Tuning a nanobody against the bacterial UPF0102 protein F3059_09285

The target is UPF0102 protein F3059_09285: MADHNELGEKGEEIALQHLEKNGFEILDTNWRFGKDEIDIIARKSDELIIVEVKTRINEYFGDPEEFVSTGKQKRLIKAANAYIEEKDLDLETRFDVIAIILNSKYQKINHIEEAFGPQW

The starting nanobody, numbered sequentially along its chain, is: QVQLVESGGGLVQAGGSLRLSCAASGRPKRPFDMAWFRRAPGKEREFVAAIRRRGRRTYYTDSVKGRFTISRDHAKNTVSLQMNSLRPEDTAVYYCAAGRLVGFNMPAIESWGQGTRVTVSA

Every structure and binding effect here is a computer prediction, not a measurement.

Problem: Should Y59→N, in the nanobody's CDR2 loop, be considered a predicted downgrade from the starting design?

Solution: No, an upgrade, and this candidate becomes the baseline. The smaller asparagine rests against target P118 just as tyrosine does, while binder V102 gains a contact with target I84. That extra hydrophobic packing may be the benefit.

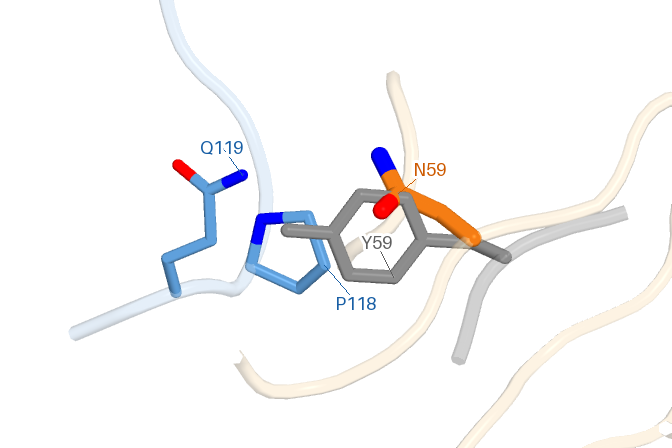
Y59→N beside target P118 and Q119, with the old side chain gray, the new one orange and target residues blue. Dashes in these pictures mark polar contacts in a single prediction; only those that persist from model to model count as bonds in the text.

Problem: Does G103→F, in CDR3, lose or gain predicted affinity relative to the baseline?

Solution: It loses a great deal. Glycine forms a backbone-to-backbone hydrogen bond with target T93, whereas the phenylalanine candidate has no reliable binding pose. A bulky ring probably keeps the backbones apart.

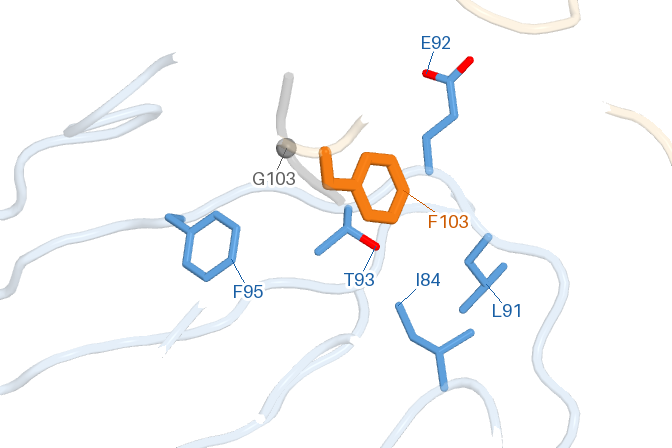
G103→F overlaid on the baseline's pose, near target I84, T93 and F95.

Problem: True or false: V102→L, in CDR3, is predicted to favor binding over the baseline.

Solution: False; it is predicted to disfavor binding strongly. Valine nestles among target I77, N81, I84, T93 and F95, and leucine keeps all but I84. Binder N105 gains a hydrogen bond to the target's G117 backbone, but binder R100 and P107 stop packing against target E85 and N81, respectively. The longer side chain may shift the whole loop.

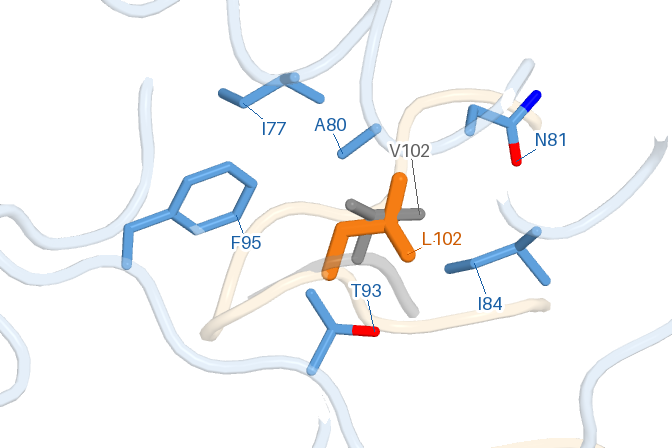
V102→L among target I77, N81, I84, T93 and F95.

Problem: Rate L101→N, in CDR3, for predicted binding: helps, hurts, or neutral?

Solution: It hurts badly. Leucine has no consistent target contact in the baseline, yet the asparagine candidate cannot be placed with confidence. The contacts do not explain this result.

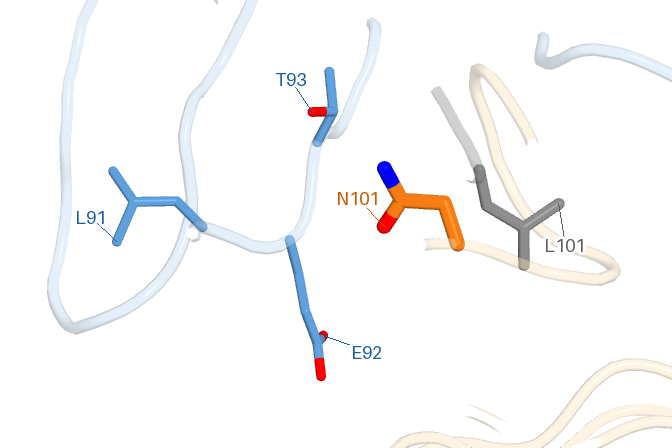
L101→N near target L91, E92 and T93.

Problem: Is R100→Y, in CDR3, a predicted downgrade from the baseline?

Solution: Yes, a large one. Arginine lies along a target helix, hydrogen bonding to N81, leaning on I84 and forming a salt bridge with E85. With tyrosine, no dependable pose emerges, plausibly because a neutral ring cannot replace that charge pairing.

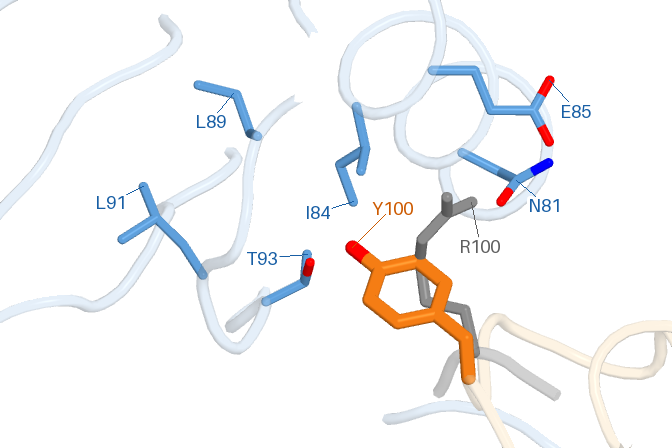
R100→Y beside target N81, I84 and E85.

Problem: Does R100→G lose or gain predicted affinity against the baseline?

Solution: It loses heavily, and its pose is uncertain. Glycine has no side chain to reach target N81, I84 or E85, suggesting that the trouble here goes beyond tyrosine's bulk.

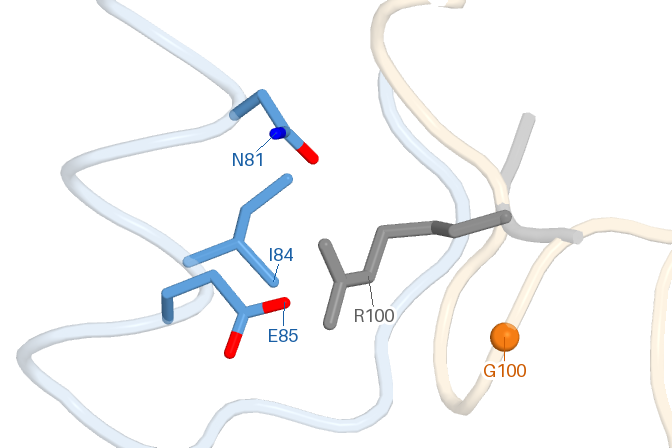
R100→G overlaid on the baseline's pose, beside target N81, I84 and E85.

Problem: True or false: relative to the baseline, G103→T is expected to favor binding.

Solution: False; predicted binding is far worse, with no trustworthy pose. Threonine is smaller than phenylalanine, but it branches close to the backbone and may still obstruct the hydrogen bond to target T93.

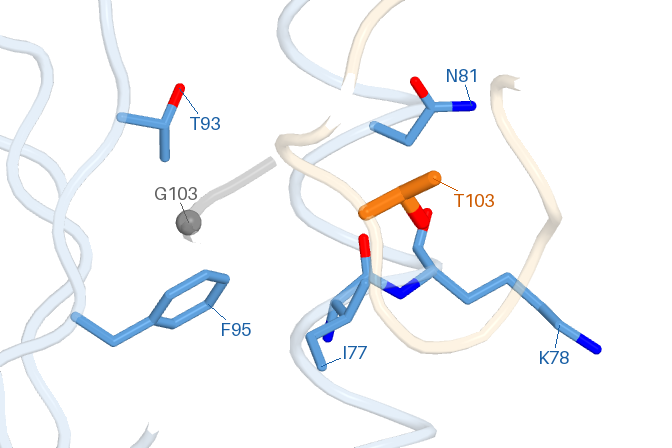
G103→T overlaid on the baseline's pose, near target I77, N81, T93 and F95.

Problem: Rate G103→H for predicted binding: helps, hurts, or neutral?

Solution: It hurts severely, leaving the pose unresolved. Histidine can form hydrogen bonds of its own, but these apparently cannot substitute for glycine's close approach to target T93.

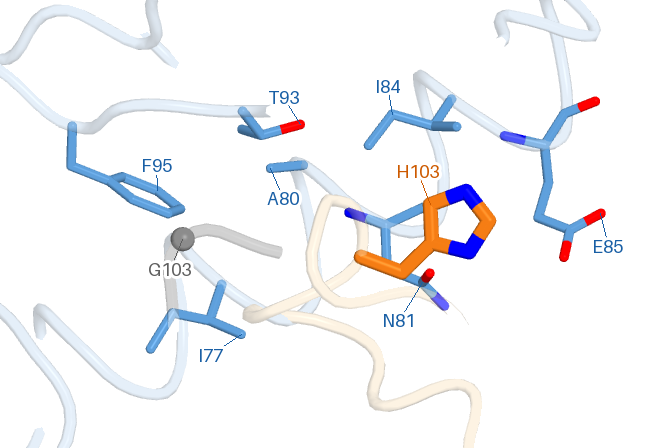
G103→H overlaid on the baseline's pose, near target N81, I84, T93 and F95.

Problem: Should G103→D count as a predicted downgrade from the baseline?

Solution: Yes, a steep one, again without a credible pose. Since aromatic, polar and acidic replacements fare alike, the backbone pairing with target T93 probably depends on glycine's tiny size or unusual flexibility.

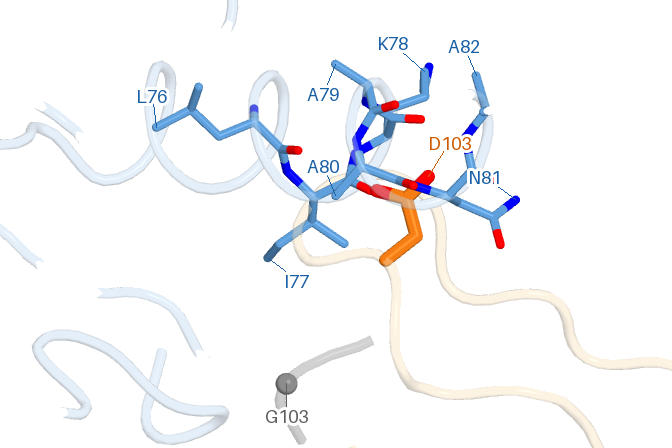
G103→D overlaid on the baseline's pose, near target I77, A80 and N81.

Problem: Is R100→L expected to lose or gain affinity relative to the baseline?

Solution: It is expected to lose a lot, and its placement is unreliable. Leucine could in principle pack against target I84, but cannot reproduce arginine's bonds to target N81 and E85. Hydrophobicity alone seems insufficient.

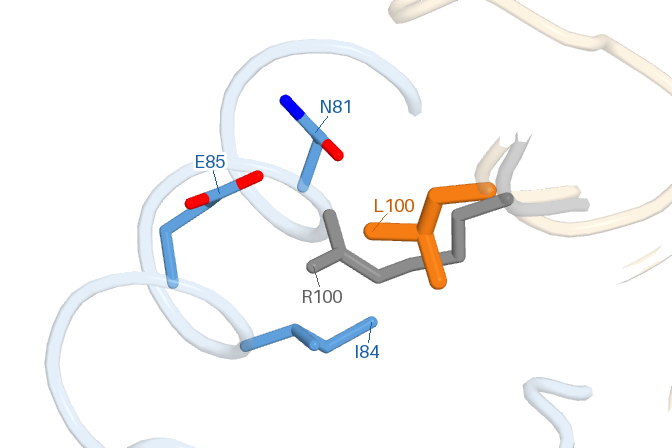
R100→L beside target N81, I84 and E85.

Problem: True or false: F104→K, in CDR3, improves on the baseline's predicted binding.

Solution: False; it does far worse. Phenylalanine only grazes target E114 and P118, while lysine packs against both. However, binder R52 loses its hydrogen bond to the target's T93 backbone, and binder R54 its backbone hydrogen bond with target E92. The local gain may come at CDR2's expense.

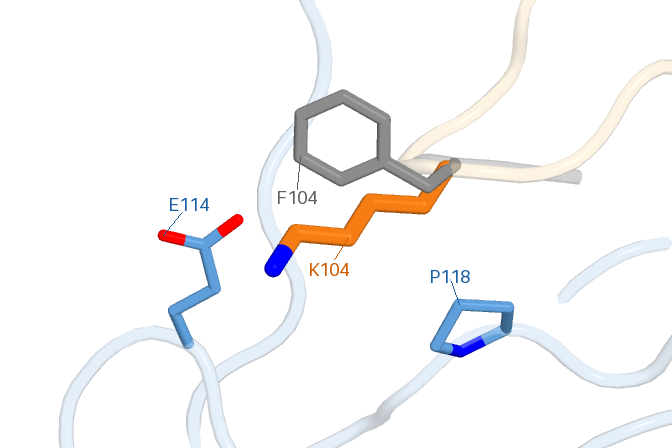
F104→K beside target E114 and P118.

Problem: Rate F104→V for predicted binding: helps, hurts, or neutral?

Solution: It hurts greatly. Valine settles against target G117 and P118, and binder N105 gains a hydrogen bond to the G117 backbone. But binder R54 again loses its bond with target E92, and binder R100 its packing against target E85. Both replacements suggest that phenylalanine helps hold the binding loops in position.

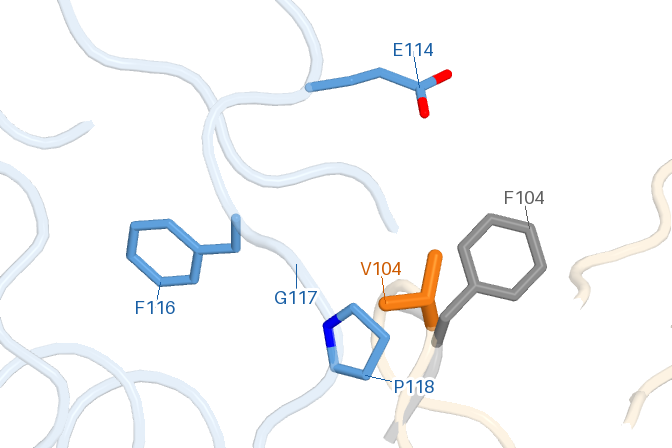
F104→V beside target E114, F116, G117 and P118.

Problem: Is R52→G, in CDR2, a predicted step down from the baseline?

Solution: Yes, a downgrade. Arginine lies against target E92 and hydrogen bonds to the T93 backbone, while glycine hardly reaches E92. Binder R57 takes over both roles and binder L101 meets target W120, but binder V102 loses target I84 and T93. The compensation appears incomplete.

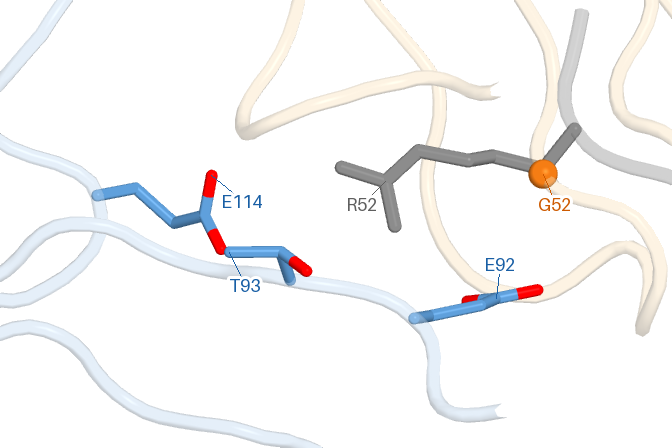
R52→G near target E92, T93 and E114.

Problem: Does R54→V, in CDR2, lose or gain predicted affinity compared with the baseline?

Solution: It loses. Arginine forms a salt bridge with target D90 and hydrogen bonds to its backbone, and also engages target E92 through packing and a backbone hydrogen bond. Valine merely brushes E92, and its nonpolar side chain seems poorly matched to this acidic patch.

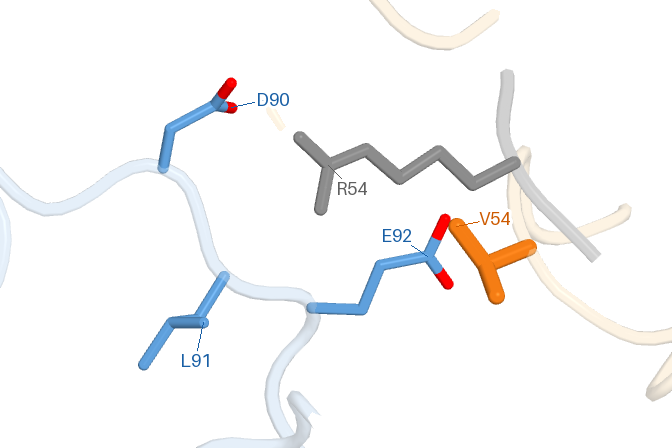
R54→V beside target D90, L91 and E92.

Problem: True or false: P107→L, in CDR3, is predicted to favor binding over the baseline.

Solution: False; it is predicted to disfavor binding. Proline touches target I77 and N81, leucine keeps only N81, and binder R100 stops packing against target E85. Proline's rigid ring may help seat the loop along the helix.

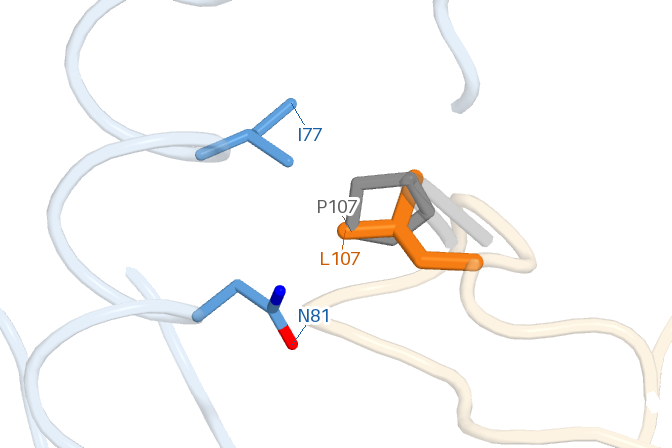
P107→L beside target I77 and N81.

Problem: Rate R54→S for predicted binding: helps, hurts, or neutral?

Solution: It helps, and this candidate becomes the baseline. Serine gives up arginine's bonds to target D90 and its packing against E92, and binder V102 loses contact with target T93. Yet serine keeps the backbone hydrogen bond with E92 and adds one through its hydroxyl. Set beside valine, this suggests that hydrogen bonding to E92 matters more here than positive charge.

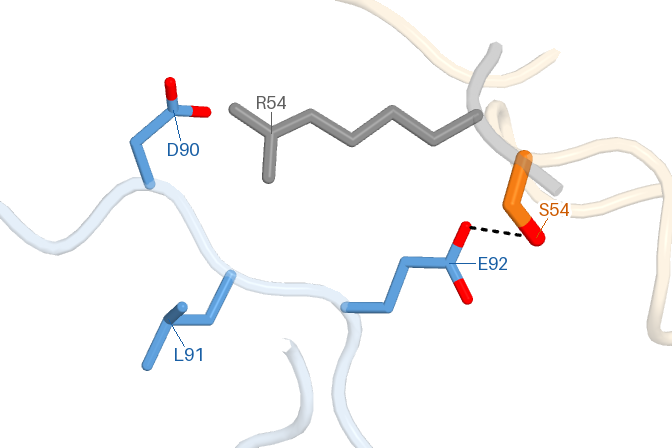
R54→S beside target D90, L91 and E92.

The best design overall carries the mutations Y59→N and R54→S: QVQLVESGGGLVQAGGSLRLSCAASGRPKRPFDMAWFRRAPGKEREFVAAIRRSGRRTNYTDSVKGRFTISRDHAKNTVSLQMNSLRPEDTAVYYCAAGRLVGFNMPAIESWGQGTRVTVSA

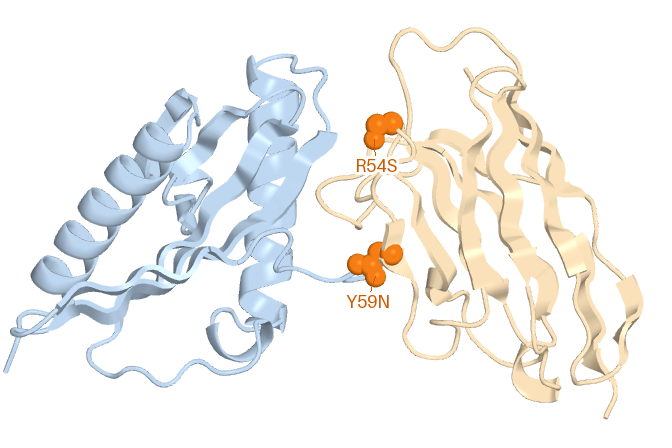
The final complex, with the target pale blue, the binder pale orange and the Y59→N and R54→S side chains as orange spheres.

This design is predicted to bind far better than the starting nanobody, although its modelled interface is only moderately confident.

In CDR3, the predictions favor a precise fit. Binder position 100 calls for arginine to reach target N81, I84 and E85, and position 102 for a compact valine against target I77, N81, I84 and F95. Glycine at 103 pairs with the target's T93 backbone, and proline at 107 sits against the helix. Binder L101 and F104 are worth keeping despite their sparse contacts. Binder F37, F47, N105 and M106 cover the target's tail from P118 to W120, though no candidate tests them.

In CDR2, the predictions favor arginine at 52 against target E92 and T93, a small hydrogen-bonding serine at 54 facing E92, and asparagine over tyrosine at 59 beside target P118. They argue against adding a side chain at 103, removing the charge at 100, lengthening 102 or putting a greasy residue like valine at 54. They also warn against gaining local packing at 104 while giving up hydrogen bonds to the target's E92–T93 strand.